Engineer: The target is the TraR/DksA C4-type zinc finger protein from Shewanella.

Target sequence: MNNNSVRQVLSEVEADLRADLERQQISQLGSLASSATISELIEMLTQLKRCDDSLFIQLTKLDAAYCQLDIGMYGLCADCESEIESHRLQQDPLEQRCAACSAEFYHQHRQELRLTH

Starting minibinder: LKELVEELLRKFRKGKFDRSFFRLLMKIARKLEDKASENPEKAEIFAKAILKIRKLMRKFAKGEFNEEDAEELIELLKFLLQ

The predicted pose of the binder on its target:
Amino acid sequence: MNNNSVRQVLSEVEADLRADLERQQISQLGSLASSATISELIEMLTQLKRCDDSLFIQLTKLDAAYCQLDIGMYGLCADCESEIESHRLQQDPLEQRCAACSAEFYHQHRQELRLTH
Amino acid sequence: LKELVEELLRKFRKGKFDRSFFRLLMKIARKLEDKASENPEKAEIFAKAILKIRKLMRKFAKGEFNEEDAEELIELLKFLLQ
Repeated sequence: MNNNSVRQVLSEVEADLRADLERQQISQLGSLASSATISELIEMLTQLKRCDDSLFIQLTKLDAAYCQLDIGMYGLCADCESEIESHRLQQDPLEQRCAACSAEFYHQHRQELRLTH
Repeated sequence: LKELVEELLRKFRKGKFDRSFFRLLMKIARKLEDKASENPEKAEIFAKAILKIRKLMRKFAKGEFNEEDAEELIELLKFLLQ
């Protein structure tokens, strides 16, 4: 998939996320939600203490994907230097980890939970 | 995180703004995203750092990079390491 096709896929994800944001009717965003950049939306949700919200997480991942595309690094695993598998990117264009690093992240997260008990 | 920030500083001092520099910025941002999600009470400062990283990357891609933007990021990252 070339960069123009990836950018179109990301814009479709952006439109879906903006529609979800409007559907949730977060009142403090008001009329600014339709005109705000992705970075501005992330900042607004941070100020509203919504950083564990799935929309916040997805907006943050979308912002990362746009940046990666702009610098020619879209599709590279953030943890290792391997390319992310094509089927993972087809399922989630915002995917940041290859299968191996995703599995390692999940394993590490489970270990941290046990250590905190 | 501390190790990643130290490596970033070394690359910045050498003026090496290549693919490895931006890959390191992405790793740092990824770690900060994890921290923001895990610590909602502290999430604002982590999110500010993430947004500054992405702003820096976008400015560099446009040829608009300047030392002031990098210095602001470095100061914020040093604060986060306290």

Analyst: All structures and outcomes here, whether gains, losses or ties, are computed estimates rather than measurements.

Engineer: The first step changes the binder's third helix with R54F and A61V. What happens?

Analyst: R54 touches target A64 and C67, salt-bridges D63 and hydrogen-bonds to T60's backbone, while A61 meets target I71. The pair is predicted to be tolerated, leaving the baseline unchanged. F54 keeps contact with D63, A64 and C67 without the polar bonds, and V61 still meets I71.

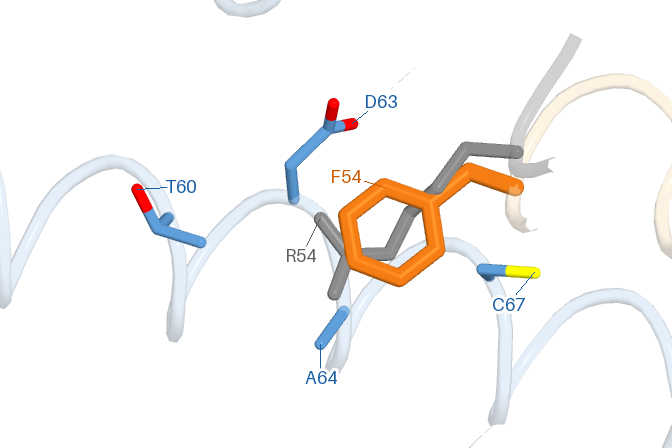
R54F beside target T60, D63, A64 and C67, with the old side chain gray, the new one orange and target residues blue. Dashes in these pictures mark polar contacts in a single prediction; some don't hold up in repeat predictions, and the text doesn't count them.

Engineer: What about R54H, replacing that same arginine?

Analyst: This is a better predicted binder and becomes the baseline. H54 hydrogen-bonds to target D63 and touches A64 and C67. A compact ring that retains a polar bond may suit this site.

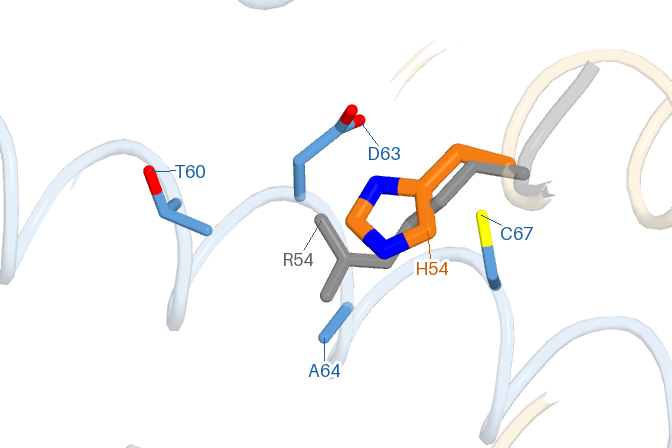
R54H with target T60, D63, A64 and C67.

Engineer: And M26Y with E33Q, in the second helix?

Analyst: M26 touches target Q68, and E33 touches T60. The predicted effect is positive, so both carry forward. Y26 extends to target A78 and Q96, and Q33 adds a hydrogen bond to Q96. Broader coverage and the added bond could each contribute.

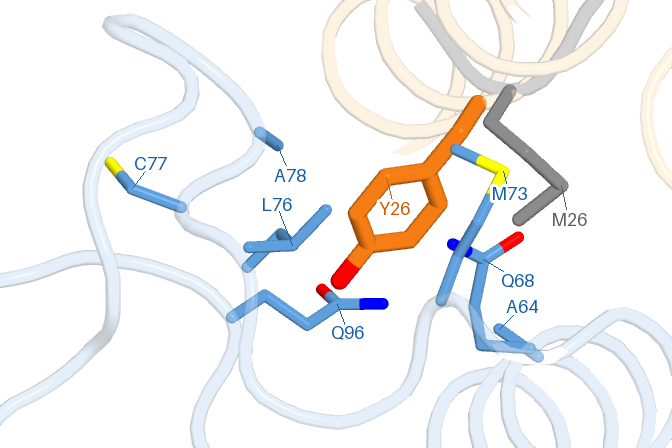
M26Y near target Q68, A78 and Q96.

Engineer: How do R30V and A36V fare?

Analyst: R30 touches target A78 and hydrogen-bonds to Q96, but lies near positive K61 and R97. A36 has no lasting contact. The pair is predicted to be advantageous and joins the baseline. V30 retains A78, and V36 reaches target C51. Relief of charge repulsion may help, though neither change is isolated.

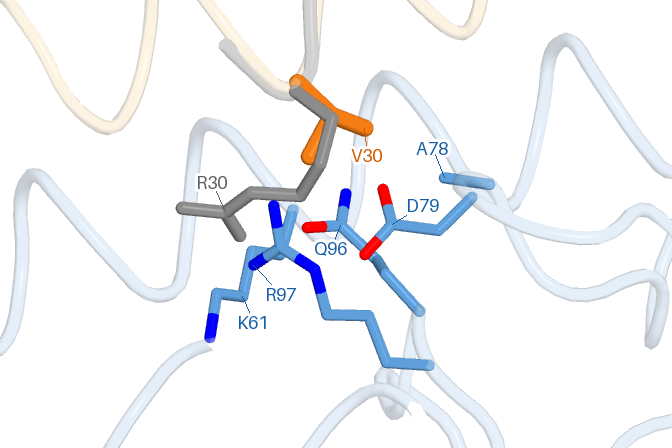
R30V among target K61, A78, Q96 and R97.

Engineer: What does F60W do?

Analyst: F60, in the third helix, rests against target I71. The change is predicted to be tolerated and is not kept. The larger ring finds no additional partner.

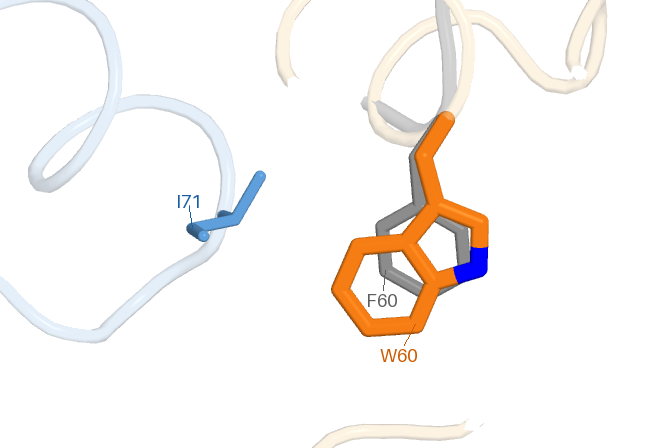
F60W beside target I71.

Engineer: And P40M, in the loop before that helix?

Analyst: P40 has no consistent target contact in the baseline. The predicted effect is neutral, so proline stays. M40 reaches target C51, apparently adding little.

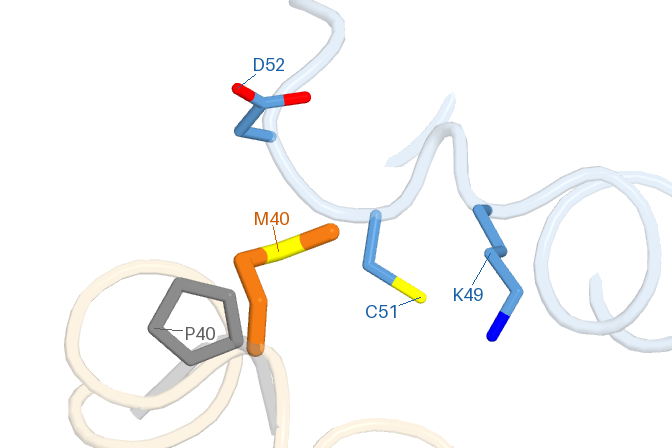
P40M near target K49, C51 and D52.

Engineer: What about R23M with M57Q?

Analyst: R23, in the second helix, touches target M73 and salt-bridges E81. M57, in the third, touches C67. The pair is predicted to be tolerated, and neither is adopted. M23 trades the salt bridge for contact with target L76, while Q57 hydrogen-bonds to Q68. Gains and losses may cancel.

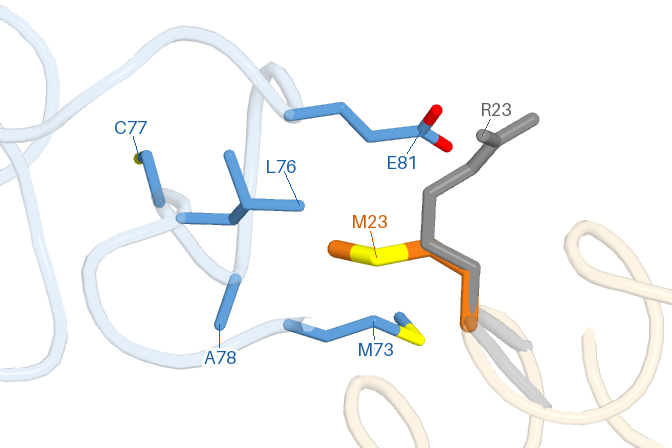
R23M with target M73, L76 and E81.

Engineer: How about F60V and A61K?

Analyst: F60 lies against target I71, and A61 against D70. This is a poorer predicted binder, so the baseline stands. V60 loses I71, and K61 only grazes D70 despite their opposite charges. Lost hydrophobic contact is plausible, but the lysine could also be responsible.

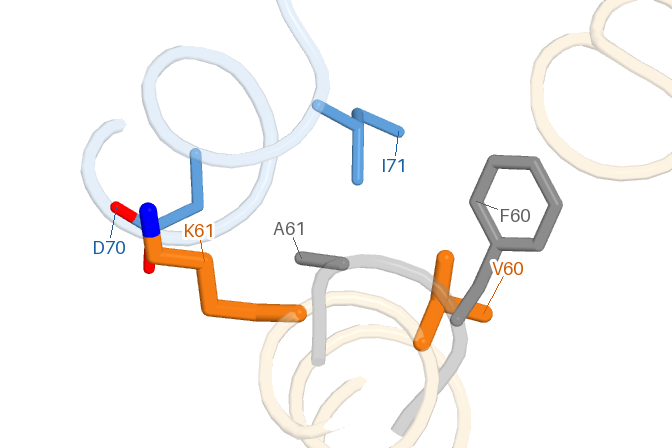
A61K and F60V near target D70 and I71.

Engineer: Does E72K, in the fourth helix, matter?

Analyst: E72 makes no sustained target contact. The predicted effect is neutral, and the change is dropped. K72 also stays clear, which probably makes the charge reversal unimportant.

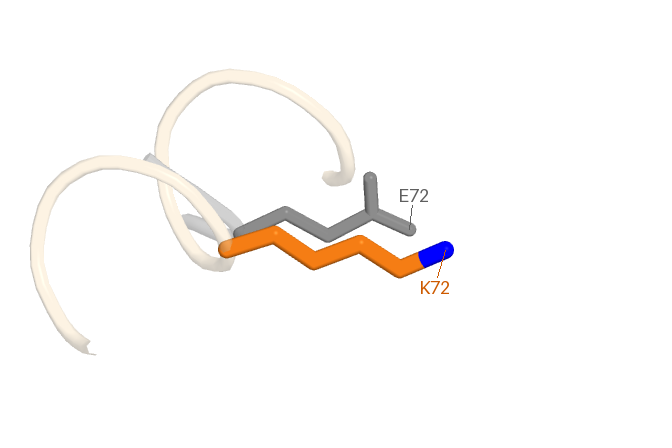
E72K, with no target residue close enough to draw.

Engineer: And E38Q, at the end of the second helix?

Analyst: E38 just brushes target H109. The change is predicted to be tolerated but is left out. Q38 has no regular partner, suggesting the original contact contributes little.

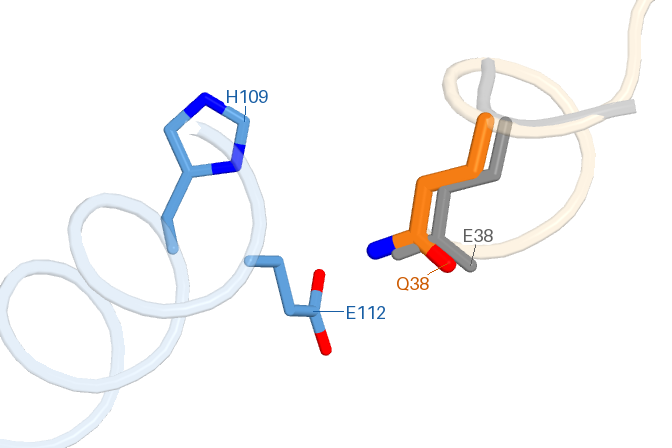
E38Q near target H109 and E112.

Engineer: What happens with V36I and M57Q?

Analyst: V36 touches target C51, and M57 touches C67. The predicted effect is neutral, so the baseline holds. I36 shifts to target I57, and Q57 again bonds to Q68, while binder Q33 and I50 lose target T60. This looks like an even exchange.

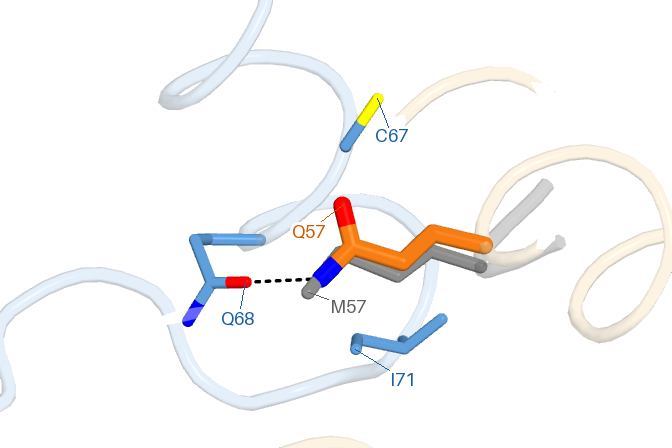
M57Q with target C67, Q68 and I71.

Engineer: What about K27Y with L51K?

Analyst: K27, in the second helix, touches target A78 and salt-bridges E81. L51, in the third, covers target S39, I42 and E43. The pair is predicted to be damaging and is discarded. Y27 keeps a hydrogen bond to E81. K51 salt-bridges E43 but leaves S39 and I42, and binder R58 loses its bond to S39. The new ion pair may not repay those losses, though either change could be at fault.

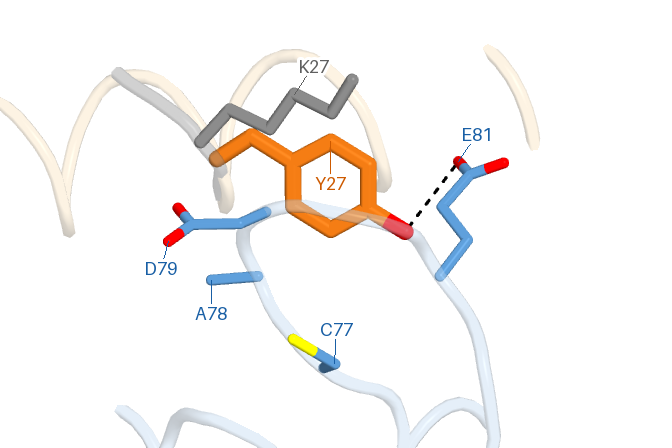
K27Y beside target A78, D79 and E81.

Engineer: And F60Y?

Analyst: F60's partner is still target I71. The change is predicted to be tolerated, with phenylalanine retained. Tyrosine preserves the contact, suggesting that various aromatic rings can serve.

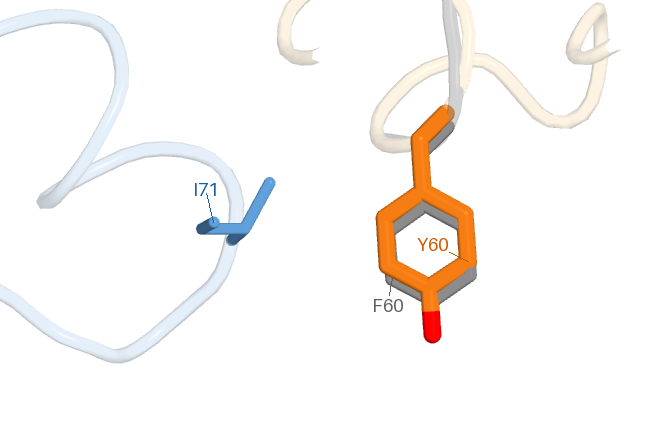
F60Y beside target I71.

Engineer: How does the step with R23Q and I50V go?

Analyst: R23 meets target M73 and E81, and I50, in the third helix, meets T60. The predicted effect is neutral, and neither carries forward. Q23 keeps both partners without the salt bridge, while V50 scarcely reaches T60. Neither weakened interaction seems essential.

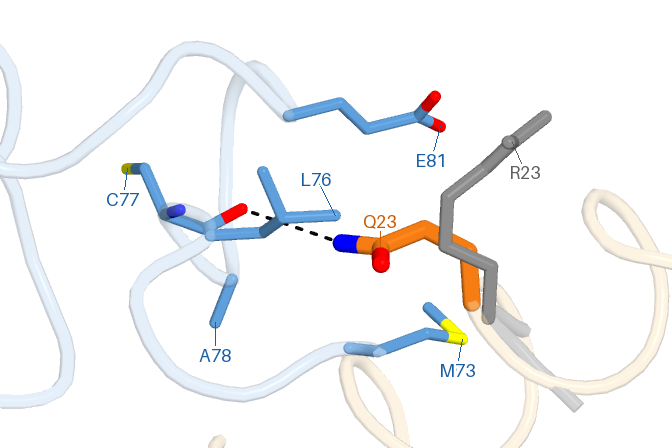
R23Q near target M73 and E81.

Engineer: What about Q33Y and D34W, in the second helix?

Analyst: Q33 touches target T60 and hydrogen-bonds to Q96, while D34 salt-bridges R97 and touches F105. This is a far poorer predicted binder, so both are rejected. The rings reach target K61 and H109, respectively, but both polar bonds vanish. Binder E44, L51 and H54 also lose contacts, so the added bulk may shift the third helix's seating.

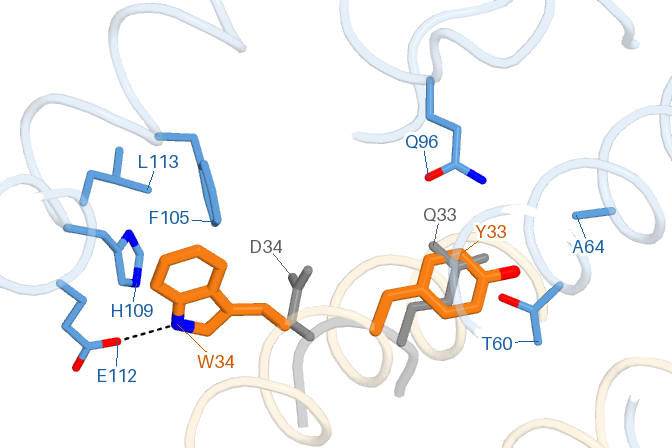
Q33Y and D34W near target T60, Q96, F105 and H109.

Engineer: And Y26V with K27N?

Analyst: Y26 spans target Q68, A78 and Q96, while K27 salt-bridges E81. The pair is predicted to be tolerated, without replacing the baseline. V26 retains only Q68, N27 hydrogen-bonds to E81, and binder M57 gains contact with Q68. Tyrosine's broad coverage therefore seems dispensable here.

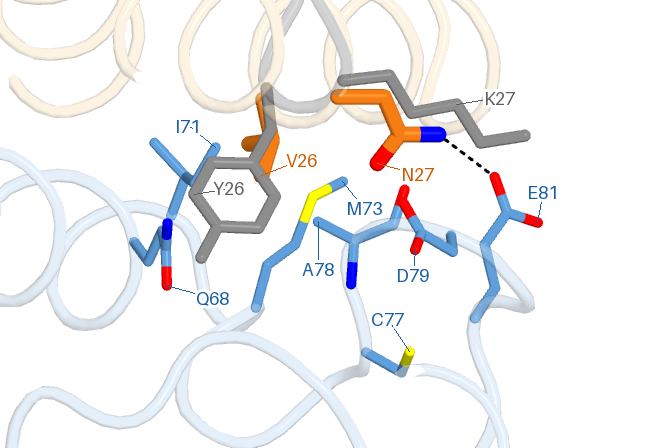
Y26V and K27N near target Q68, A78 and E81.

Engineer: What does R23M with F60W give?

Analyst: R23 touches target M73 and salt-bridges E81, and F60 touches I71. The predicted effect is positive, making this the baseline. M23 and W60 keep those partners, minus the salt bridge. Binder R19 now hydrogen-bonds to target I71's backbone, F22 touches I71, and Y26 reaches A64. F60W alone and R23M with M57Q are both neutral, so this combination may help by settling neighboring residues around I71.

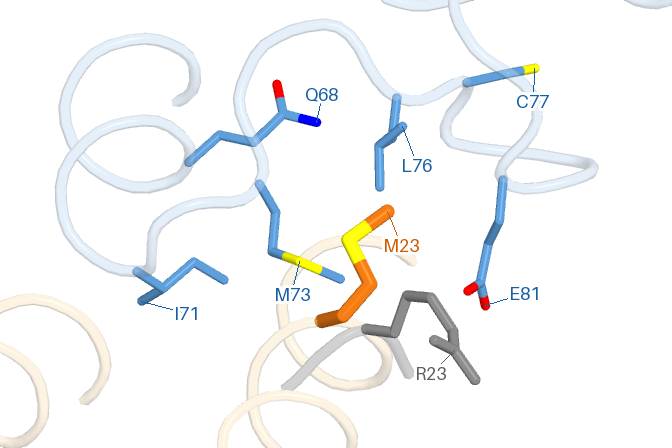
R23M near target I71, M73 and E81.

Engineer: Which design is best overall?

Analyst: That one, a far better predicted binder than the start, with a confidently modelled interface. It carries R23M, M26Y, R30V, E33Q, A36V, R54H and F60W.

Final sequence: LKELVEELLRKFRKGKFDRSFFMLLYKIAVKLQDKVSENPEKAEIFAKAILKIHKLMRKWAKGEFNEEDAEELIELLKFLLQ

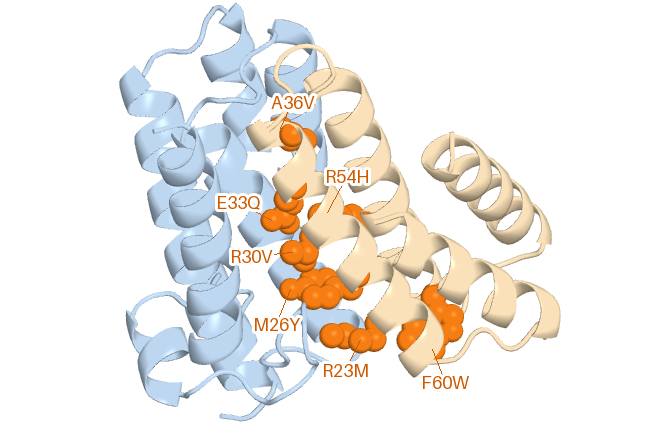
The final complex, with the target pale blue, the binder pale orange and side chains that differ from the start as orange spheres.

Engineer: What does this target want from a binder?

Analyst: The predictions favor contact along the binder's second and third helices. Histidine at binder position 54 suits target D63, A64 and C67, and is the only isolated improvement. Around target I71 and M73, they favor an aromatic at 60, with tryptophan best when paired with methionine at 23. They also favor a small, uncharged residue at 30, near target K61 and R97, and leucine at 51, over I42.

The favored polar pattern is glutamine at 33 for target Q96, aspartate at 34 for R97, and a hydrogen-bond donor at 27 for E81. Binder positions 26 and 57 allow some variety, while the changes at 38, 40 and 72 matter little.

The combinations predicted to be damaging, and so the ones to avoid, are large rings at both 33 and 34, valine at 60 with lysine at 61, and tyrosine at 27 with lysine at 51.